Scientist: The target is a carboxymuconolactone decarboxylase-like domain-containing protein from Thalassospira: MSRFDVPKSSPKIFEAMLGLATSLEDSPQIPRVLRDLVECRVSQINGCSHCLRMHAKSHADHGGDAIKVTMLAVWRAAKGYDEAERAALDWAECLTEAVDQDRISQSYRKLVDHFEEDAISELTCIISTMNAWNRLGIAQHELA

The starting nanobody, numbered sequentially rather than by an antibody scheme, is: EVQLVESGGGLVQAGGSLRLSCVASGIDVEYSALAWYRQPPGNERDWVATIFREATFYADSVKGRFTVSRDNAKNTLYLQMNSLEPEDTATYYCWDFFNYIWGQGTLVTVSS

Colleague: Every structure and binding effect we discuss is computed, not measured.

Scientist: The first round is Phe57Asn/Tyr58Ile, in the binder's CDR2. Phe57 rests on target Gly19 and Thr22, while Tyr58 only grazes target Asp26. Does the pair compromise binding relative to the starting design?

Colleague: Yes, it is predicted to, so the start remains our working design. No reliable bound pose emerges. Glycine leaves an exposed patch on a helix, which a flat ring probably covers better than asparagine, though either change could be responsible.

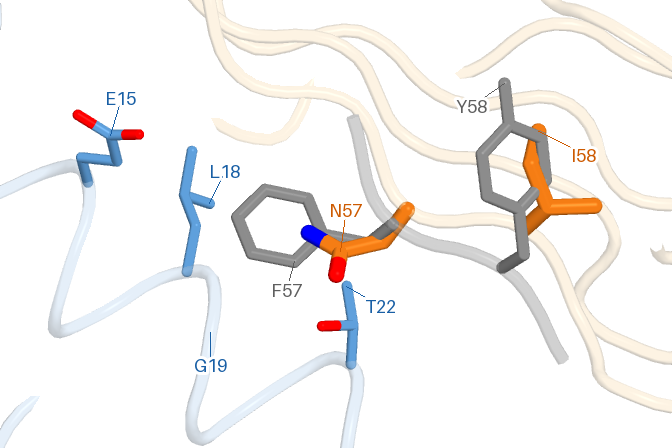
Phe57Asn/Tyr58Ile, with old side chains in gray, new ones in orange, and target Glu15, Leu18, Gly19 and Thr22 in blue. In every panel, a dashed line is a polar contact in that particular model; the text goes by what most predictions agree on, which may be fewer bonds.

Scientist: Binder Phe52, also in CDR2, lies against target Pro11, Phe14, Glu15 and Leu18. Would Phe52Leu be a gain or a loss for binding?

Colleague: A predicted loss, with no trustworthy placement on the target. Leucine is still hydrophobic, so this largely nonpolar patch seems to need the breadth of a ring as well.

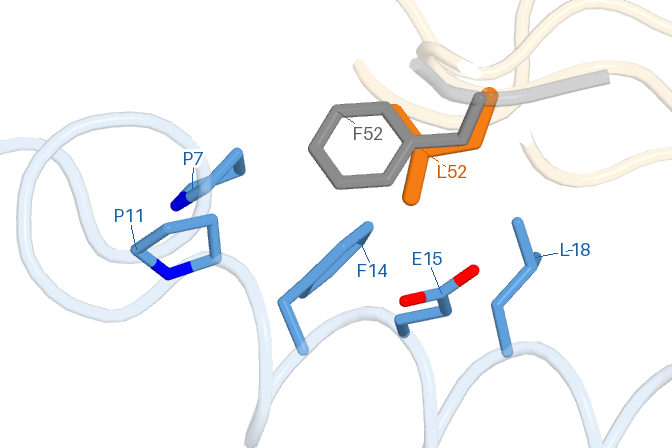
Phe52Leu beside target Pro7, Pro11, Phe14, Glu15 and Leu18.

Scientist: Take Arg53Trp/Phe57Thr/Phe97Leu. In CDR2, Arg53 touches target Pro11 and Phe57 covers target Gly19 and Thr22; in CDR3, Phe97 meets target Leu18. Is this variant a stronger or weaker binder than the working design?

Colleague: Weaker, by prediction, and its pose is uncertain. Removing two rings may thin the contact with the helix, and tryptophan may crowd its neighbors, but these effects can't be separated.

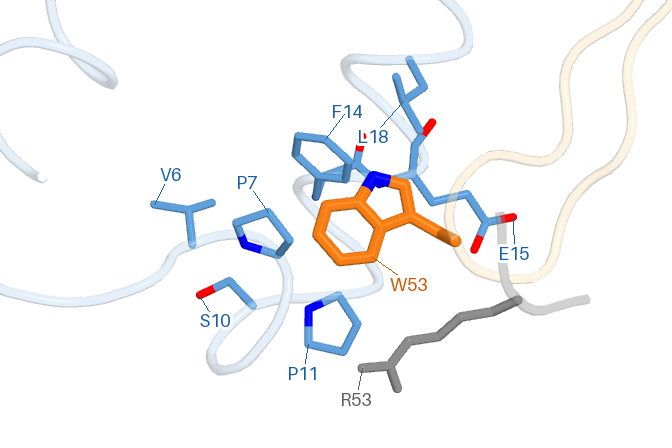
Arg53Trp, overlaid on the earlier design's pose, near target Pro7, Ser10, Pro11 and Phe14.

Scientist: Phe97Val/Tyr100His alters CDR3, where Phe97 contacts target Leu18, and Tyr100 sits against target His50 and Met54, hydrogen bonding to the histidine. Would you expect it to help the binder engage?

Colleague: No, it is expected to hinder engagement. There is no dependable pose to inspect, but both replacements are smaller and may fall short of those target residues.

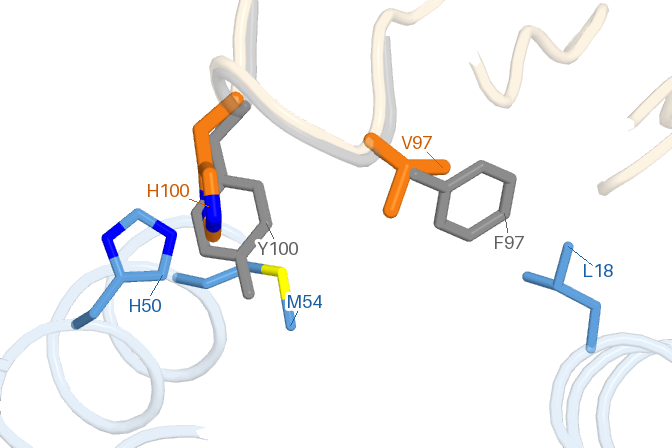
Phe97Val/Tyr100His, overlaid on the earlier design's pose, with target Leu18, His50 and Met54.

Scientist: In CDR2, Phe52 covers the patch around target Phe14, and Ala59 just brushes target Asp26. Evaluate Phe52Ile/Ala59Asn: better binder, worse binder, or equivalent?

Colleague: A worse binder in the predictions, with its contacts unresolved. Isoleucine plausibly shares leucine's shortcoming at position 52, offering no flat face, although the asparagine may contribute.

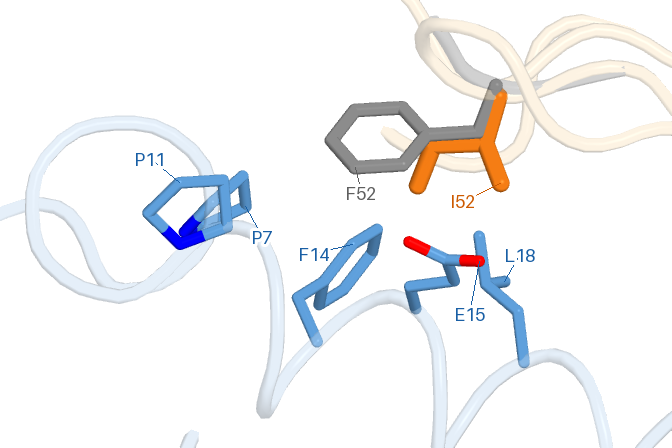
Phe52Ile, overlaid on the earlier design's pose, with target Pro7, Pro11, Phe14, Glu15 and Leu18.

Scientist: Phe57Asn/Ala59Asn replaces the ring over target Gly19 and Thr22 and the alanine beside target Asp26. Tell me what it does to affinity.

Colleague: It lowers predicted affinity and leaves the binding mode unclear. Every variant lacking binder Phe57 has fared worse, which suggests the ring matters, but none removes it alone.

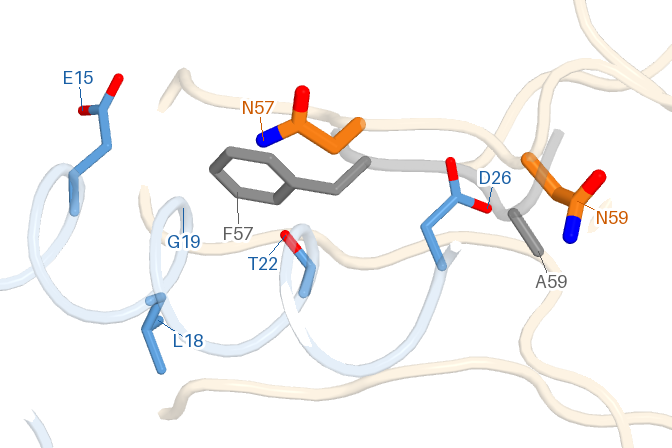
Phe57Asn/Ala59Asn with target Glu15, Leu18, Gly19, Thr22 and Asp26.

Scientist: Binder Phe52 and Arg53 both touch target Pro11, and the ring also reaches target Phe14, Glu15 and Leu18. Does Phe52Glu/Arg53Ile compromise binding relative to the working design?

Colleague: Yes, the modelled binding suffers, and no convincing complex forms. A likely reason is that glutamate brings a negative charge to a greasy patch beside target Glu15, just as the neighboring positive charge is removed.

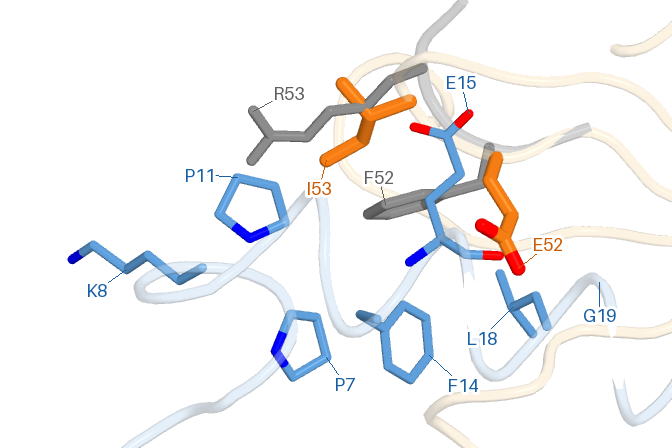
Phe52Glu/Arg53Ile, overlaid on the earlier design's pose, near target Pro11, Phe14, Glu15 and Leu18.

Scientist: Consider Tyr58His/Phe98His/Tyr100Glu. Tyr58 skims target Asp26; in CDR3, Phe98 leans on target Pro7 and Phe14, and Tyr100 on target His50 and Met54. Would that be a gain or a loss?

Colleague: A computed loss, without a credible pose. Making both CDR3 rings more polar probably sacrifices hydrophobic packing, though no single change can be blamed.

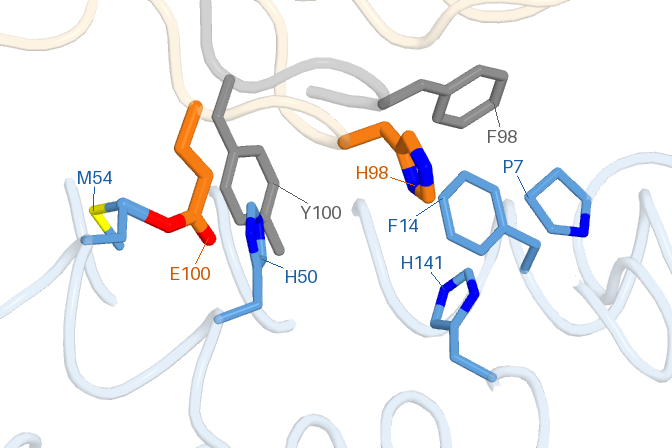
Phe98His/Tyr100Glu with target Pro7, Phe14, His50, Met54 and His141.

Scientist: Tyr58Arg replaces a CDR2 residue that hardly reaches target Asp26. Is this variant stronger or weaker than the working design?

Colleague: Stronger, as predicted binding goes, and it becomes the working design. The arginine still only grazes target Asp26. Elsewhere, binder Phe97 gains contact with target Trp133, and binder Glu44 loses contact with target His62. A positive charge may suit the acidic neighborhood, but no salt bridge appears, so the local contacts don't explain the gain.

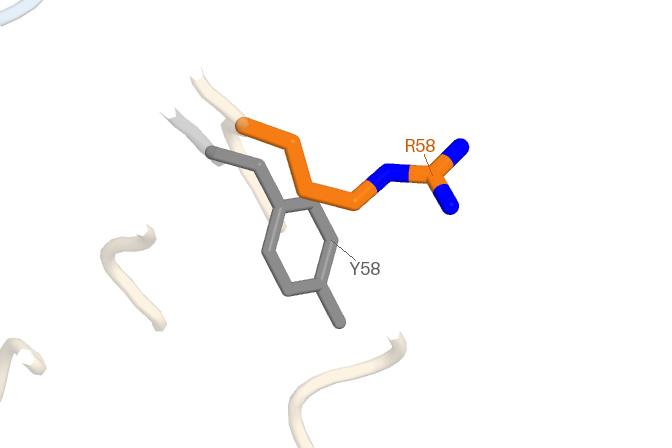
Tyr58Arg on the binder, with no target residue close enough to be drawn.

Scientist: In this design, Ala33 of CDR1 brushes target Leu18, and Phe98 meets target Pro7 and Phe14. Binder Tyr100 now lies against target Lys57 and Ser58, hydrogen bonding to target Ser58 and Asp61. Would you expect Ala33Val/Phe98Ile/Tyr100Lys to help engagement?

Colleague: No, it is expected to hinder it severely. The variant can't be placed with confidence. Losing both aromatic side chains is a plausible cause, but the valine's effect is mixed in with theirs.

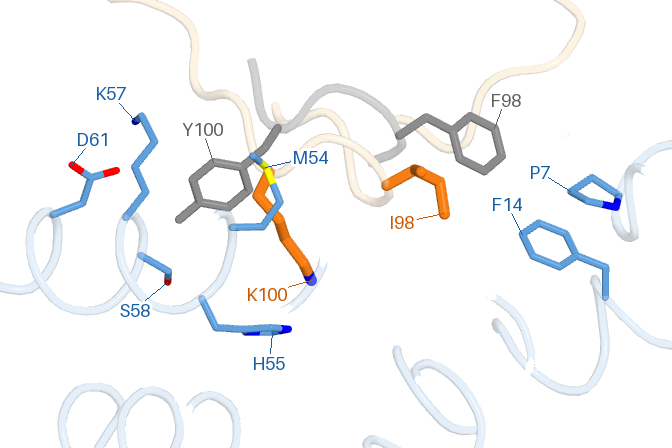
Phe98Ile/Tyr100Lys near target Pro7, Phe14, Lys57, Ser58 and Asp61.

Scientist: Binder Ala33 scarcely meets target Leu18, while Phe52 now rests on target Pro7, Phe14, Glu15 and Leu18. Evaluate Ala33Val/Phe52Trp: better, worse, or equivalent?

Colleague: A better binder by prediction, and both changes join the working design. Val33 presses against target Phe14 and Leu18, while Trp52 keeps the old ring's partners and adds target Pro11. The larger side chains seem to fill out the same hydrophobic patch, though their shares of the benefit are unknown.

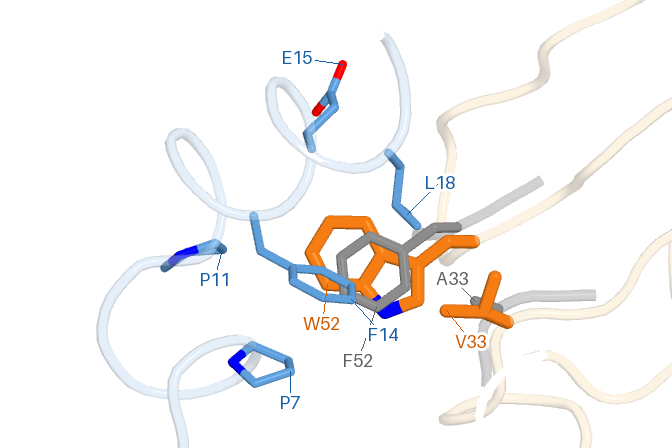
Ala33Val/Phe52Trp with target Pro7, Pro11, Phe14, Glu15 and Leu18.

Scientist: Binder Ala59 lightly touches target Asp26. Binder Phe98 sits on target Phe14, and its backbone now hydrogen bonds to target His50. Tell me what Ala59Leu/Phe98Trp does to affinity.

Colleague: It lowers computed affinity sharply. Trp98 keeps the backbone bond but loses target Phe14, and Leu59 still only skims target Asp26. Binder Asp60 also loses its backbone hydrogen bond with that aspartate. Tryptophan may be too bulky here, or leucine may disturb its neighbor.

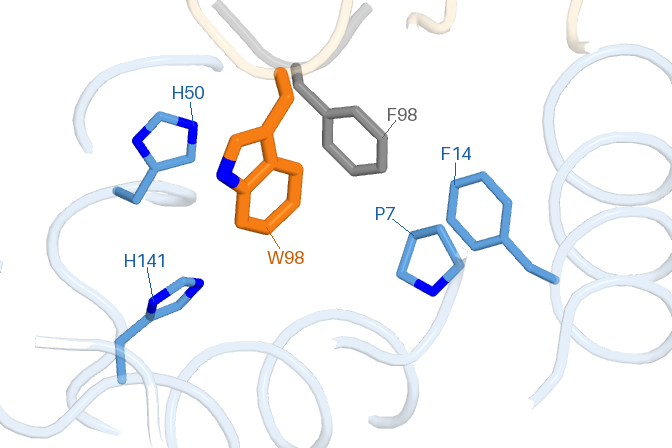
Phe98Trp with target Pro7, Phe14, His50 and His141.

Scientist: Binder Phe97 contacts target Leu18 and Trp133, and Tyr100 lies along target Met54, Lys57 and Ser58. Does Phe97Leu/Tyr100Phe compromise binding?

Colleague: No, its predicted binding about matches the working design, which stays as it is. Leu97 only brushes target Leu18 and Met54, Phe100 settles on target His50 and Met54, and binder Phe98 loses its backbone bond to target His50. Apparently neither the ring at 97 nor the hydroxyl at 100 is essential.

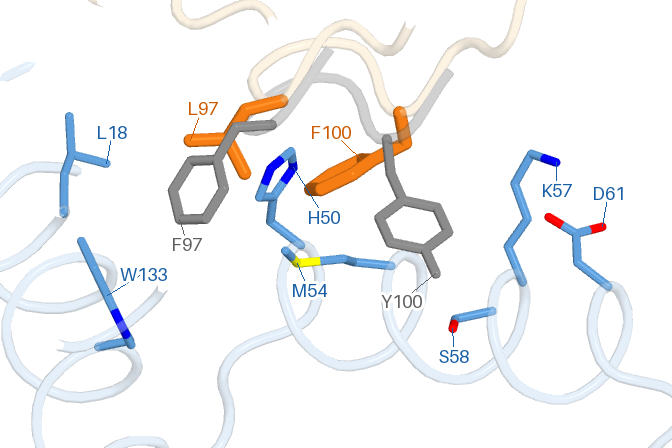
Phe97Leu/Tyr100Phe near target Leu18, His50, Met54, Lys57, Ser58 and Trp133.

Scientist: Phe98Val/Tyr100Ile replaces the ring on target Phe14 and the one along target Met54, Lys57 and Ser58. Would it be a gain or a loss?

Colleague: A large predicted loss, with no reliable pose. Both replacements are hydrophobic but branch close to the backbone, so at least one of these positions probably needs a ring's reach and shape.

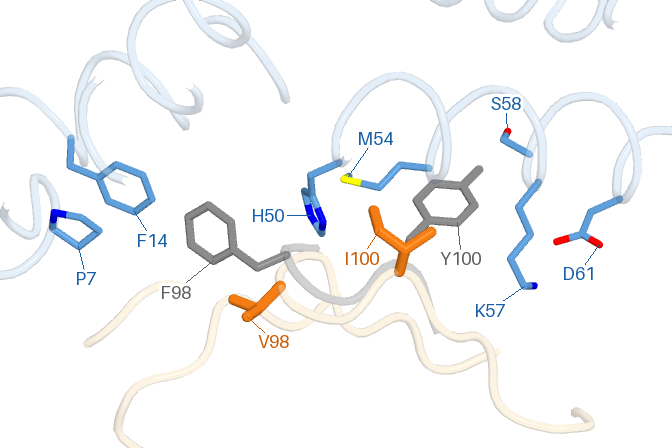
Phe98Val/Tyr100Ile, overlaid on the earlier design's pose, near target Phe14, His50, Met54, Lys57 and Ser58.

Scientist: In CDR2, Thr50 meets target Thr22, and Trp52 spans target Pro7, Pro11, Phe14, Glu15 and Leu18. Is the Thr50Ala/Trp52Ile variant stronger or weaker?

Colleague: Much weaker in the predictions, and its position on the target is uncertain. That fits the other losses on removing the ring at 52, although trimming the threonine could also leave a gap.

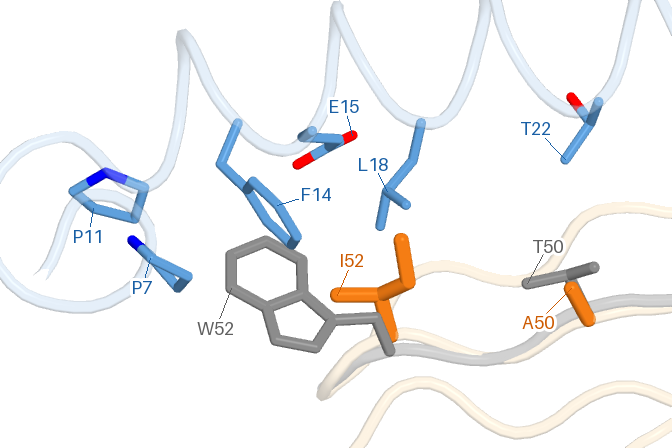
Thr50Ala/Trp52Ile, overlaid on the earlier design's pose, with target Pro7, Pro11, Phe14, Glu15, Leu18 and Thr22.

Scientist: Val29 in CDR1 and Thr56 in CDR2 make no lasting contact with the target, while binder Phe97 touches target Leu18 and Trp133. Would you expect Val29Ile/Thr56Lys/Phe97Met to help engagement?

Colleague: Yes, it is predicted to help, and all three changes enter the working design. Ile29 and Lys56 still have no consistent partner. Met97 keeps target Leu18 but gives up Trp133, and binder Phe98 loses its backbone bond to target His50. These contacts don't account for the improvement. Flexible methionine might fit more comfortably, or the other changes might act indirectly.

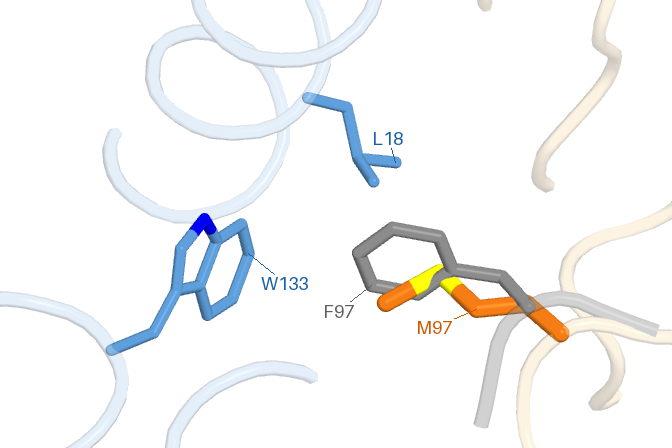
Phe97Met with target Leu18 and Trp133.

Scientist: Binder Thr50 rests against target Thr22. Evaluate Thr50Arg: better, worse, or equivalent?

Colleague: A far worse binder, as modelled, so threonine stays. Arg50 hydrogen bonds to target Thr22 and forms a salt bridge with target Glu25. However, two framework hydrogen bonds disappear: binder Tyr37 to target Glu25, and the backbone bond between binder Asp60 and target Asp26. The long side chain seems to disrupt more than its new bonds repay.

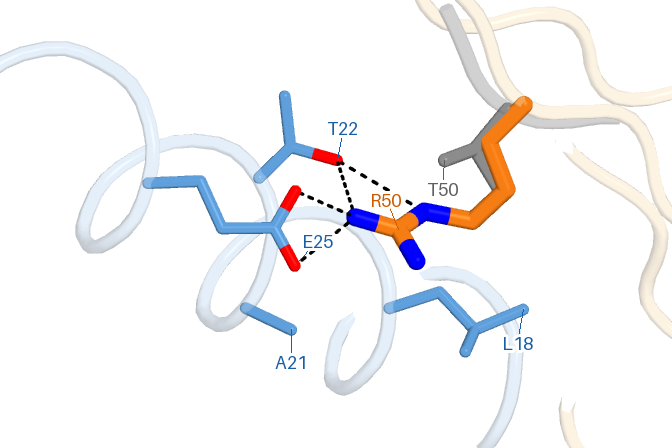
Thr50Arg with target Leu18, Ala21, Thr22 and Glu25.

Scientist: Which design comes out best overall?

Colleague: The one carrying Val29Ile/Ala33Val/Phe52Trp/Thr56Lys/Tyr58Arg/Phe97Met. It is predicted to bind far better than the start, with a confidently modelled interface. Its sequence is: EVQLVESGGGLVQAGGSLRLSCVASGIDIEYSVLAWYRQPPGNERDWVATIWREAKFRADSVKGRFTVSRDNAKNTLYLQMNSLEPEDTATYYCWDMFNYIWGQGTLVTVSS

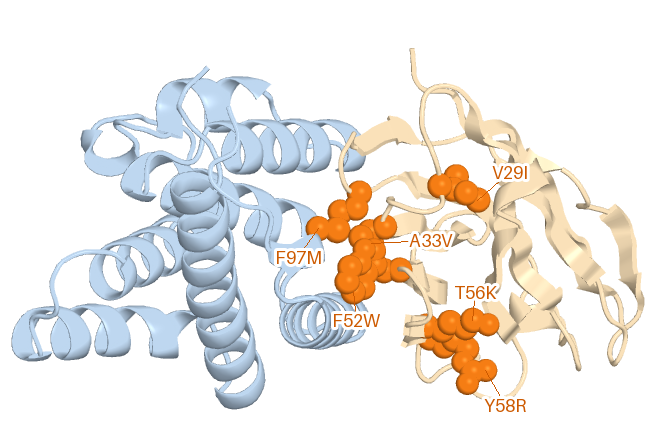
The whole final complex, with the target pale blue, the binder pale orange, and side chains that differ from the start as orange spheres.

Scientist: So what does this target want from a binder?

Colleague: The predictions favor broad hydrophobic cover of the helical surface around target Phe14 and Leu18. The binder supplies it with a large aromatic at 52, best as tryptophan paired with valine at 33, and with phenylalanines at 57, over target Gly19 and Thr22, and at 98, against target Phe14. Binder position 97 accepts methionine or leucine in the combinations seen, while 100 seems to prefer tyrosine or phenylalanine near target Met54.

At the polar edge, they favor arginine at binder position 58 and a compact threonine at 50. The framework contributes too, with Trp47 against target Thr22, Glu25 and Asp26, and binder Tyr37, Asp60 and Trp102 hydrogen bonding to target Glu25, Asp26 and Asp61, respectively.

They argue against aliphatic or acidic residues at binder position 52 and, on the evidence of combined changes, against small polar residues at 57, tryptophan at 98, or removing the rings at 98 and 100 together. They also disfavor arginine at 50, where a new salt bridge comes with the loss of existing hydrogen bonds.